# Substitutions in a nanobody directed at a Gordonia PemK/MazF toxin

The target was a type II toxin-antitoxin system PemK/MazF family toxin from Gordonia.

Target sequence: MFEWDLWPDRRTLRLCEPPRAVVVDMSVLDPTAGRPVGFAPSQVSLRVRAFGVRVEREMPARLVAWLQLCDGQWRALCELPIQSVNGVSRATVTLWVPPEAMRLPADSRTMP

Starting nanobody, numbered sequentially along the chain: EVQLVESGGGLVQAGGSLRLSCVASGITIKDLAMAWYRQPPGNERDWVATIFGGSTNYADSVKGRFTVSRDNAKNTLYLQMNSLEPEDTATYYCWDLINNIWGQGTLVTVSS

Modelled complex:
Amino acid sequence: MFEWDLWPDRRTLRLCEPPRAVVVDMSVLDPTAGRPVGFAPSQVSLRVRAFGVRVEREMPARLVAWLQLCDGQWRALCELPIQSVNGVSRATVTLWVPPEAMRLPADSRTMP
Amino acid sequence: EVQLVESGGGLVQAGGSLRLSCVASGITIKDLAMAWYRQPPGNERDWVATIFGGSTNYADSVKGRFTVSRDNAKNTLYLQMNSLEPEDTATYYCWDLINNIWGQGTLVTVSS
């Protein structure tokens, strides 16, 4: 639920109804995203490697809105499912991503 | 009545150049995130480039060869394609990421 101004021609929030499946290129946000687990420093315990959050280069998300920042730039408000490497821990996080990080899912790429 | 209309596609020999145009009507593209995608024959639609404000971002396969730009006075998005390769053969689409509006596509064929 959003509490937003009602200015019709200049809204800084644009909802996606229904939310749209997208893919986020995580390397735009974090250049180390999607590196293999073995790349991590040698001090990372086996417990952390198994129970830590898996971060892929490309991660599926739901685009729920576009937000306009005070400098005029837009950000995609995305709900991003995350899980541990071993899959036993799960959550959904909400991120503000720049437009250049957003991609189409593979299955929607087969249609014009 | 919002439309994006691509043009400029055609047949070109490898090593050649083309400039694609995407003319917008019913919306102003000045402050929008816009992208080019391409769909090779029988394949999924792939990301090519994104422009947002003064920021541009390109797929690795086209970096250094393709340039996205826009002319706000003409409400037109461009894709300059240089050093074309047969692998660039595809239908090219422009996309308004904010409003989720696609053009009809323009076919580019690169012959060896």
């Amino acid at each position: 639920m959003f509490e937003w101004d009602l200015w019709p021609d200049r809204r800084t929030l644009r909802l996606c109804e229904p939310p749209r499946a997208v893919v986020v290129d995580m390397s735009v946000l974090d250049p180390t995203a999607g590196r293999p687990v073995g790349f991590a420093p040698s001090q990372v315990s086996l417990r952390v490697r198994a129970f830590g959050v898996r971060v892929e280069r490309e991660m599926p998300a739901r685009l729920v809105a576009w937000l306009q920042l005070c400098d005029g730039q837009w950000r995609a408000l995305c709900e991003l499912p995350i899980q541990s490497v071993n899959g036993v821990s799960r959550a959904t996080v909400t991120l503000w991503v720049p437009p250049e990080a957003m991609r189409l899912p593979a299955d929607s790429r087969t249609m014009p | 009545e919002v439309q994006l209309v691509e043009s400029g596609g055609g047949l070109v020999q490898a090593g050649g150049s083309l400039r694609l145009s995407c003319v917008a009507s019913g919306i102003t593209i000045k402050d929008l995130a816009m992208a080019w995608y391409r769909q090779p024959p029988g394949n999924e639609r792939d990301w090519v480039a994104t422009i947002f404000g003064g920021s541009t971002n390109y797929a690795d396969s086209v970096k250094g060869r393709f340039t996205v730009s826009r002319d706000n006075a003409k409400n037109t998005l461009y894709l300059q394609m240089n050093s074309l390769e047969p692998e660039d053969t595809a239908t090219y689409y422009c996309w308004d990421l904010i409003n989720n509006i696609w053009g009809q596509g323009t076919l580019v064929t690169v012959s060896s």

All structures and changes in binding described here were computed, not measured.

## Trial 1: I29R/G54H

Neither binder residue, Ile29 in CDR1 or Gly54 in CDR2, had a steady target contact. The prediction for I29R/G54H was reduced binding. No reliable pose emerged, and the contacts offered no explanation.

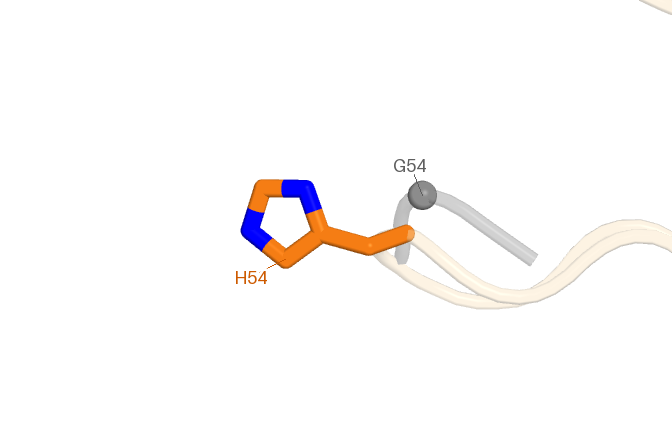
G54H, with no target residue near enough to draw; close-ups show old side chains in gray, new ones in orange and target residues in blue. Throughout, dashed lines are the polar contacts of just the one model drawn; a bond that most other predictions lack is treated as absent in the text.

## Trial 2: L97F

Binder Leu97, in CDR3, lay against target Trp66 and Met102 and made a backbone hydrogen bond to Trp66. By the model's reckoning, L97F was a far weaker binder than the incumbent, still the starting design. Its placement was uncertain; a rigid aromatic ring may not have fitted this hydrophobic site.

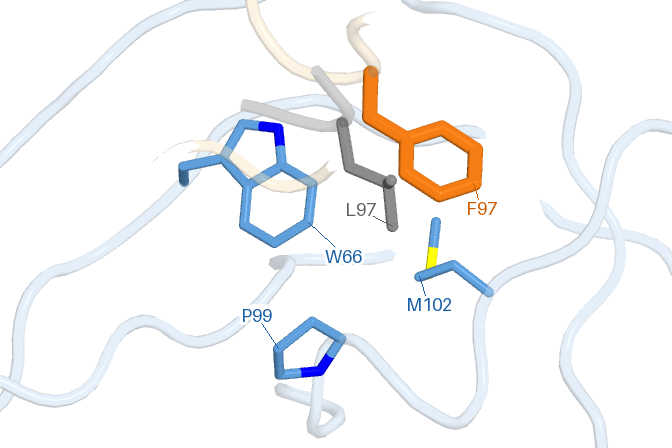
L97F with target Trp66, Pro99 and Met102.

## Trial 3: T50L

Binder Thr50, in CDR2, only grazed target Glu100. In the T50L variant, the predicted association was weaker than in the incumbent. The complex could not be modelled with confidence, but a larger nonpolar group may have crowded the carboxylate.

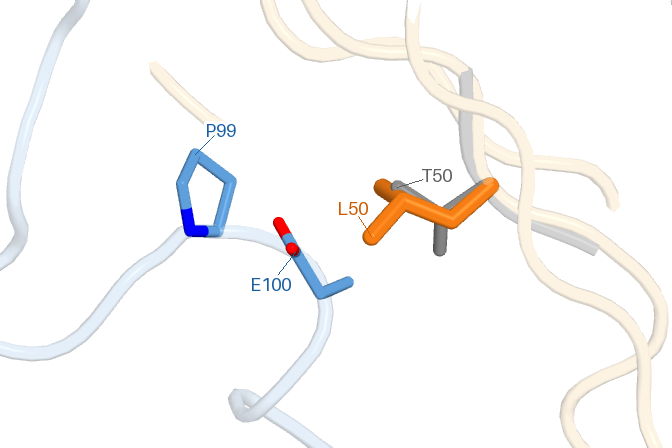
T50L, overlaid on the earlier pose, with target Pro99 and Glu100.

## Trial 4: F52L/N100T

Binder Phe52, in CDR2, rested on target Gln73 and Trp74, while Asn100, in CDR3, touched and hydrogen-bonded to target Arg20. For the modelled complex, F52L/N100T was a strongly affinity-reducing change. No dependable pose was found, and the cost could have come from either substitution.

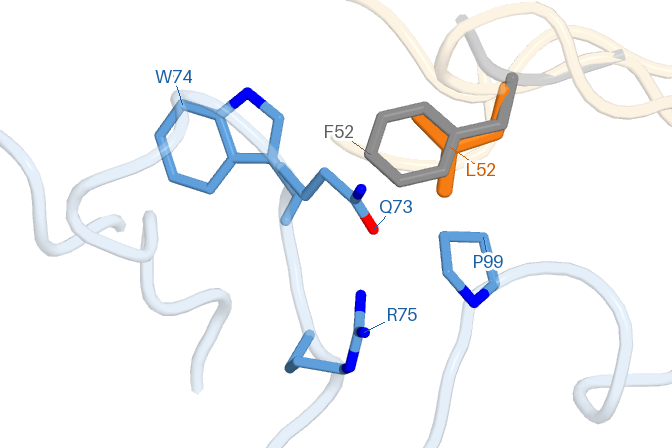
F52L, overlaid on the earlier pose, with target Gln73, Trp74, Arg75 and Pro99.

## Trial 5: S55G/L97M

Binder Ser55, in CDR2, brushed target Glu100, and Leu97 sat against target Trp66 and Met102. Adding S55G/L97M was expected to tighten binding, and the variant became the incumbent. Met97 kept leucine's contacts and also reached target Pro99, whereas Gly55 made no steady contact. The pose shifted, bringing binder Phe52 against target Glu100. Flexible methionine may have fitted where phenylalanine had not, although its contribution was not isolated.

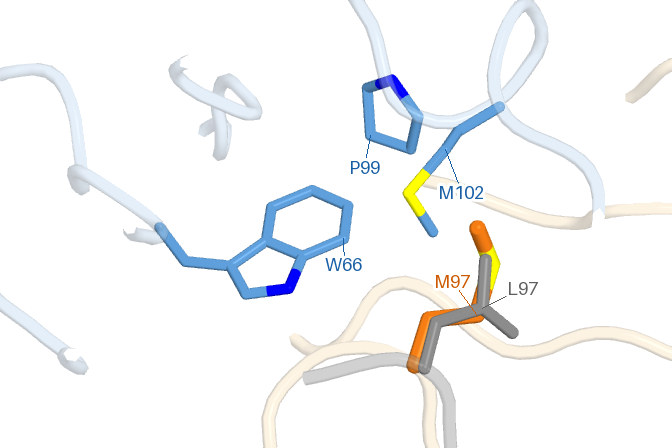
L97M with target Trp66, Pro99 and Met102.

## Trial 6: L32A

Binder Leu32, in CDR1, made only glancing contact with target Trp74. The predicted verdict on L32A was essentially unchanged binding, and the incumbent stood. Ala32 had no steady contact, and binder Asp31 lost a backbone hydrogen bond to target Trp74, suggesting that this edge of the interface mattered little.

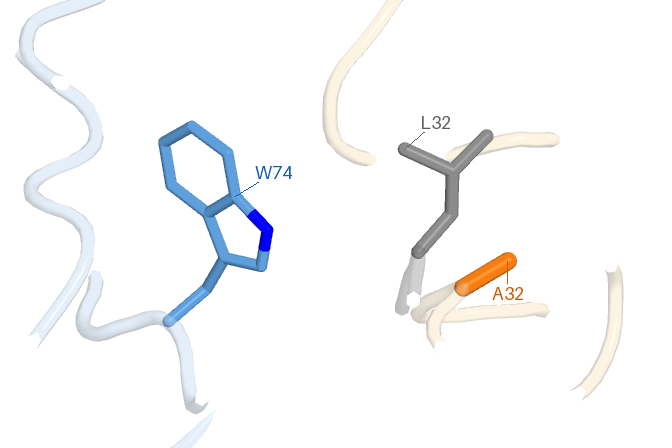
L32A with target Trp74.

## Trial 7: G54A/I98F

Binder Gly54 had no steady partner, while Ile98, in CDR3, nestled against target Arg14, Trp66 and Trp74. The model rated G54A/I98F a weaker binder than the incumbent. Ala54 remained unengaged, and Phe98 kept isoleucine's partners while adding a backbone hydrogen bond to target Arg20. Binder Phe52, however, moved from target Glu100 toward Gln73 and Trp74, so the larger ring at 98 may have disturbed the overall fit.

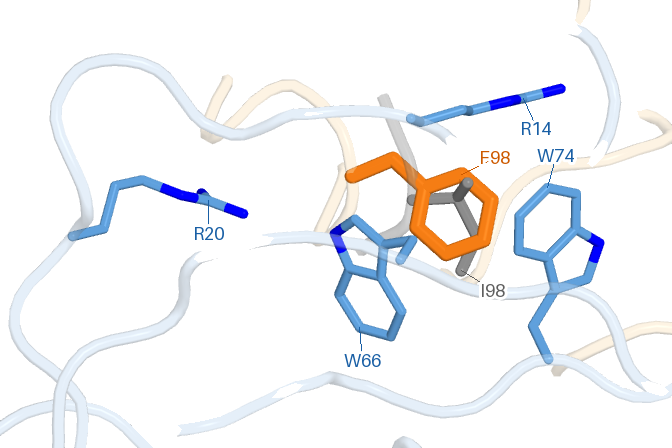
I98F with target Arg14, Arg20, Trp66 and Trp74.

## Trial 8: A33E

Binder Ala33, in CDR1, lay against target Pro99. With A33E, the computed association was much weaker than in the incumbent. No credible pose resulted, plausibly because a long, charged side chain had been forced into a close nonpolar contact.

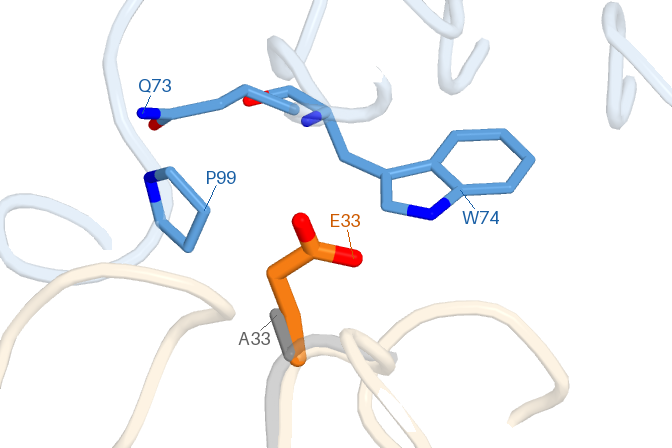
A33E, overlaid on the earlier pose, with target Gln73, Trp74 and Pro99.

## Trial 9: F52S

Binder Phe52 now leaned on target Pro99 and Glu100. F52S was predicted to be an affinity-enhancing change and was carried forward. Ser52 still touched target Pro99 and hydrogen-bonded to Glu100, while binder Asn57 gained a hydrogen bond to target Asp25. Although binder Trp95 and Met97 lost contact with target Met102, a small hydroxyl group apparently suited the acidic neighbourhood better than a ring.

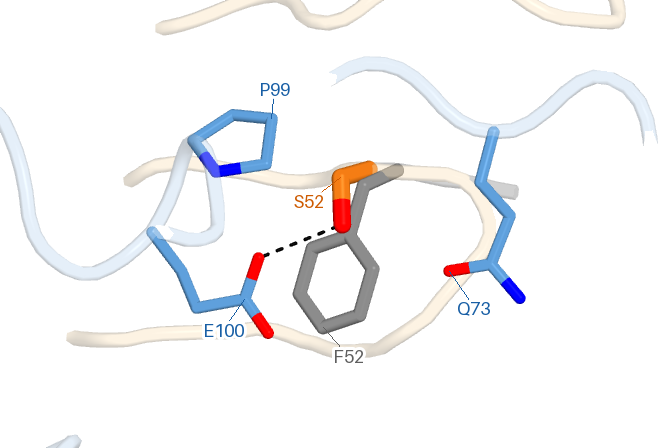
F52S with target Gln73, Pro99 and Glu100.

## Trial 10: N57L

Binder Asn57, in CDR2, touched target Glu100 and hydrogen-bonded to its backbone and to target Asp25. Introducing N57L was expected to make little difference to binding, so the incumbent was retained. Leu57 kept only the packing against Glu100. Binder Asp60 lost its salt bridge to target Arg57, but binder Lys63 also moved away from that like-charged arginine. The asparagine's hydrogen bonds therefore seemed dispensable.

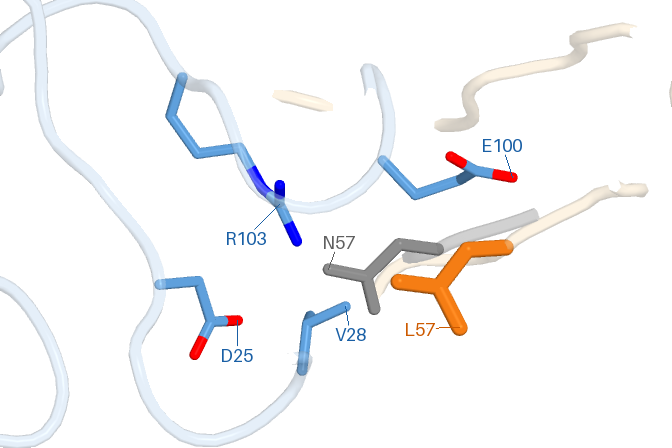
N57L with target Asp25, Val28, Glu100 and Arg103.

## Trial 11: T50W

Binder Thr50 by now rested against target Glu100. The prediction for T50W was diminished binding. Trp50 covered target Pro99 and Glu100, but binder Ser52 lost its hold on both, and binder Tyr37 lost its hydrogen bond to the backbone of target Leu104. As with leucine, added bulk here probably cost more than it contributed.

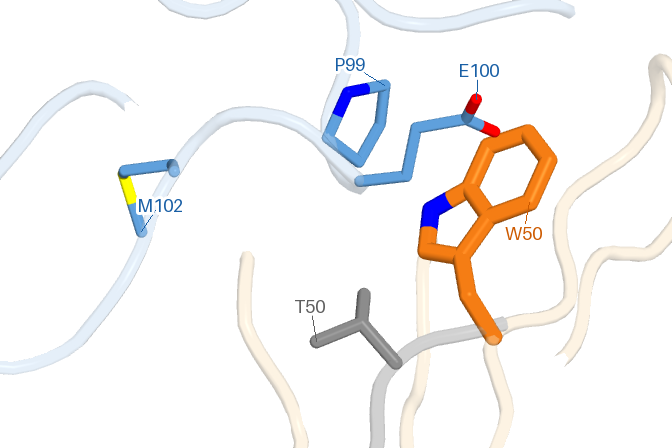
T50W with target Pro99, Glu100 and Met102.

## Trial 12: A33V/I98L

Binder Ala33 touched target Pro99, and Ile98 touched target Arg14, Trp66 and Trp74. By the model's estimate, A33V/I98L bound far more weakly than the incumbent. Val33 reached both tryptophans as well as Pro99, but Leu98 lost Arg14 and binder Met97 lost Pro99. Valine may have crowded the hydrophobic cluster, or leucine may have fitted it poorly.

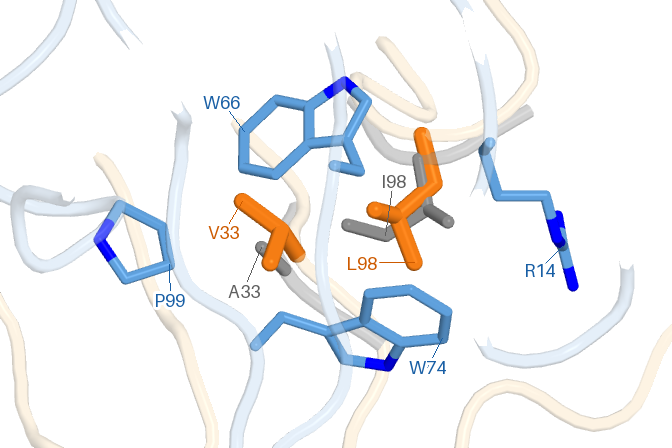
A33V/I98L with target Arg14, Trp66, Trp74 and Pro99.

## Trial 13: S52T/N99T

Binder Ser52 touched target Pro99 and hydrogen-bonded to Glu100, while Asn99, in CDR3, hydrogen-bonded to target Arg14. In the S52T/N99T variant, the modelled association was weaker than in the incumbent. Thr52 preserved serine's interactions, but Thr99 scarcely reached Arg14. That lost hydrogen bond was a plausible cause, though threonine's extra methyl at 52 could not be excluded.

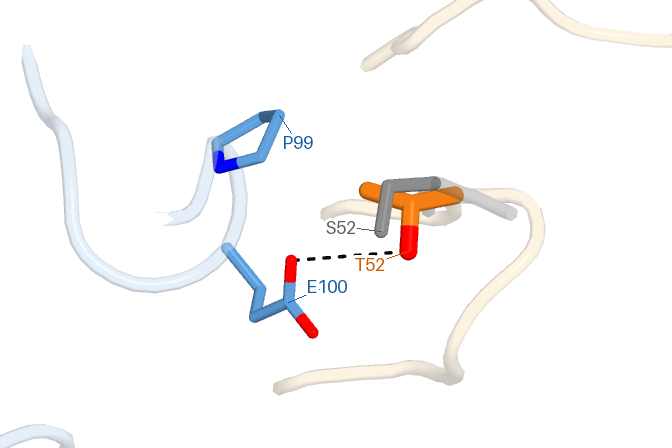
S52T with target Pro99 and Glu100.

## Trial 14: S52Y/I98L

Binder Ser52 engaged target Pro99 and Glu100, and Ile98 lay against target Arg14, Trp66 and Trp74. For the computed complex, S52Y/I98L was a sharply affinity-reducing change. Tyr52 spread over target Gln73, Trp74 and Pro99, trading the hydrogen bond with Glu100 for one with the Trp74 backbone. Leu98 again lost Arg14; its presence in two heavily penalised variants cast suspicion on it without isolating its effect.

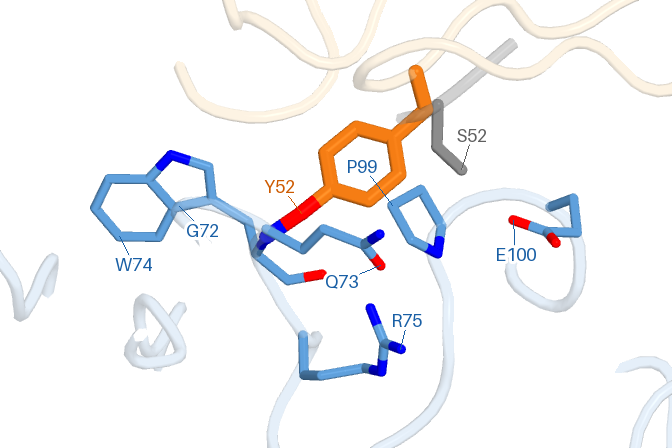
S52Y with target Gln73, Trp74, Pro99 and Glu100 among the neighbouring residues.

## Trial 15: S52R/G54R

Binder Ser52 hydrogen-bonded to target Glu100, while Gly54 only skimmed target Gln73 and Glu100. Adding S52R/G54R was expected to weaken binding greatly. Arg52 formed a salt bridge with target Glu100, and Arg54 with target Asp71, but Arg52 also approached the like-charged target Arg75. Binder Asn57 lost its hydrogen bonds and Asp60 its salt bridge. Repulsion and bulk probably outweighed the new charge pairs.

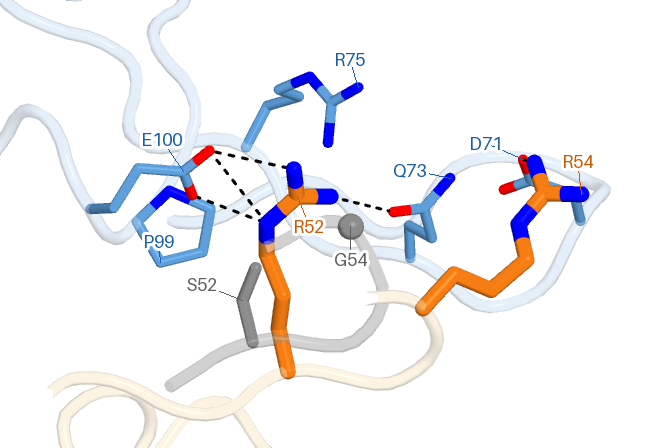
S52R/G54R with target Asp71, Gln73, Arg75, Pro99 and Glu100.

## Trial 16: G54H/N100D

Binder Gly54 lay at the fringe of target Gln73 and Glu100, and Asn100 hydrogen-bonded to target Arg20. The predicted verdict on G54H/N100D was enhanced binding, making it the incumbent. His54 settled against target Pro98 and Glu100 and hydrogen-bonded to the latter, as did the backbone of binder Gly55. Binder Asp100 formed a salt bridge with Arg20. Either substitution could have helped, and the contrast with trial 1 suggested that I29R or the earlier background had been the obstacle there.

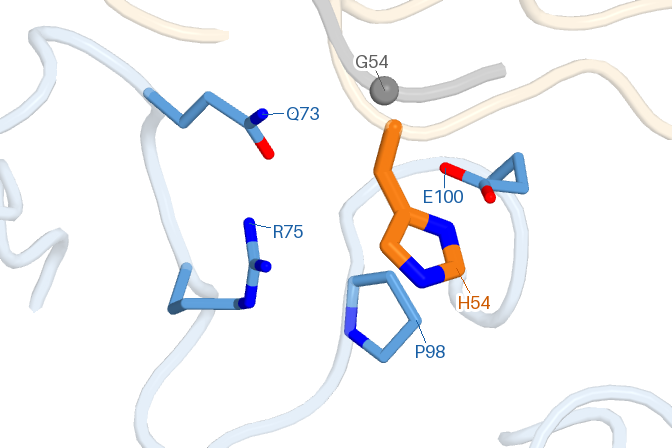
G54H with target Gln73, Arg75, Pro98 and Glu100.

## Trial 17: G53V/I98D

Binder Gly53, in CDR2, grazed target Gln73, and Ile98 rested on target Trp66 and Trp74. The model judged G53V/I98D a much weaker binder than the incumbent. The pose was unresolved. A carboxylate against the tryptophans was a likely liability, although valine might also have strained the CDR2 turn.

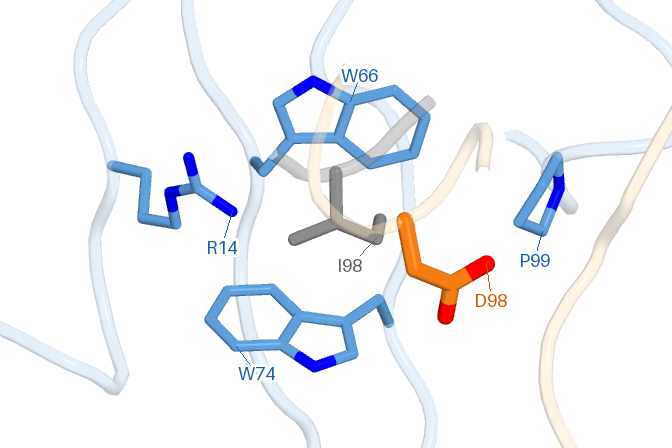
I98D with target Arg14, Trp66, Trp74 and Pro99.

## Trial 18: S52F/N57I

Binder Ser52 and Asn57 both hydrogen-bonded to target Glu100, with Ser52 also touching target Pro99 and Asn57 bonding to target Asp25. With S52F/N57I, the predicted association was weaker than in the incumbent. Both new side chains lay against Glu100 without hydrogen-bonding, and binder His54 lost its own bond to it. Given trials 9 and 10, the restored phenylalanine was the likelier cause.

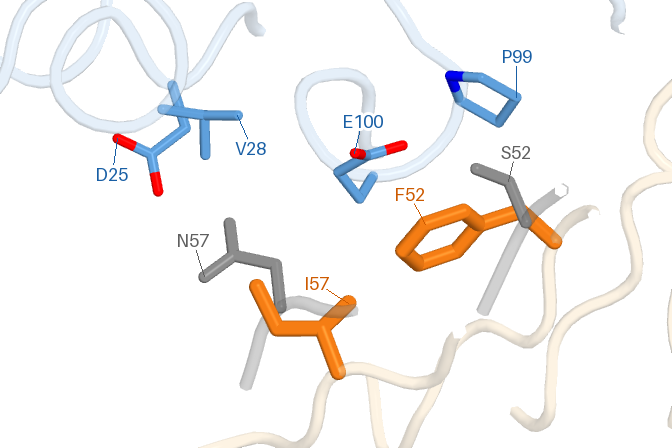
S52F/N57I with target Asp25, Val28, Pro99 and Glu100.

## Trial 19: D31K/L32P

In CDR1, binder Asp31 lightly touched target Gly72 and Trp74, and Leu32 brushed the same tryptophan. D31K/L32P was computed to be roughly affinity-neutral and was not adopted. Neither new residue made steady contact, consistent with these positions being peripheral.

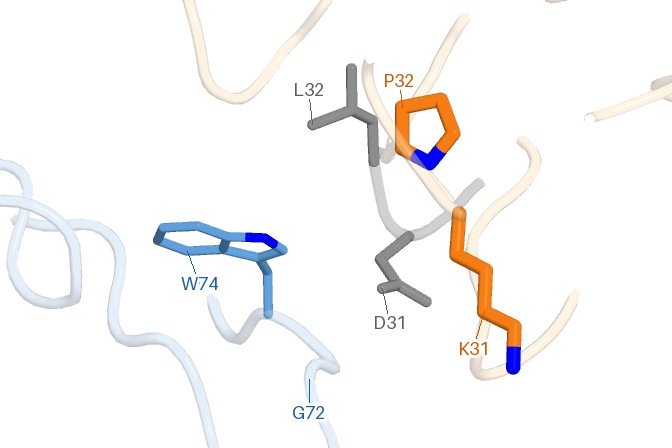
D31K/L32P with target Gly72 and Trp74.

## The final design and the target's preferences

The best design came from trial 16 and carried F52S/G54H/S55G/L97M/N100D. It was predicted to bind far better than the starting nanobody, with a confidently modelled interface.

Final sequence: EVQLVESGGGLVQAGGSLRLSCVASGITIKDLAMAWYRQPPGNERDWVATISGHGTNYADSVKGRFTVSRDNAKNTLYLQMNSLEPEDTATYYCWDMINDIWGQGTLVTVSS

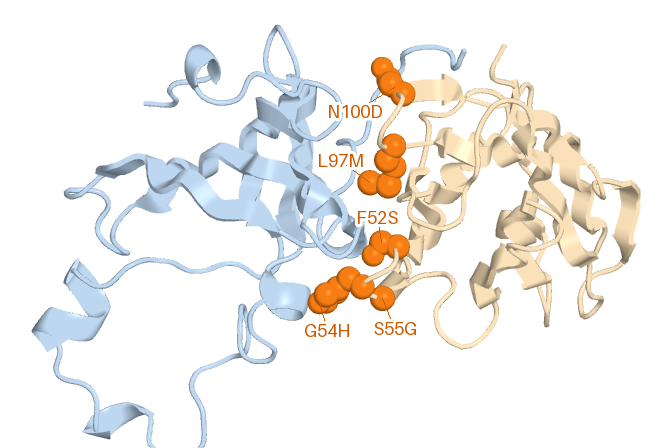
The final complex, with the target in pale blue, the binder in pale orange and side chains differing from the start as orange spheres.

The predictions favored a closely fitted hydrophobic centre against target Trp66, Trp74 and Pro99, supplied by a small alanine at binder position 33, a flexible methionine at 97 and isoleucine at 98. Around target Glu100, they favored compact threonine at binder position 50 and hydrogen-bond donors: Ser52, His54 and the backbone of Gly55. Target Arg14 and Arg20 were best met by binder Asn99 and Asp100, respectively. Several of these preferences rested on paired substitutions. Binder framework residues Tyr37, Arg45 and Trp102, with Trp95 of CDR3, held target Leu104 in the C-terminal tail, but were never varied.

The predictions argued against bulk at binder positions 50 and 52, phenylalanine at 97, acidic groups in the hydrophobic centre and positive charge near target Arg75. Binder positions 31, 32 and 57 tolerated change, whereas extra contacts from larger side chains often came at the expense of the surrounding fit.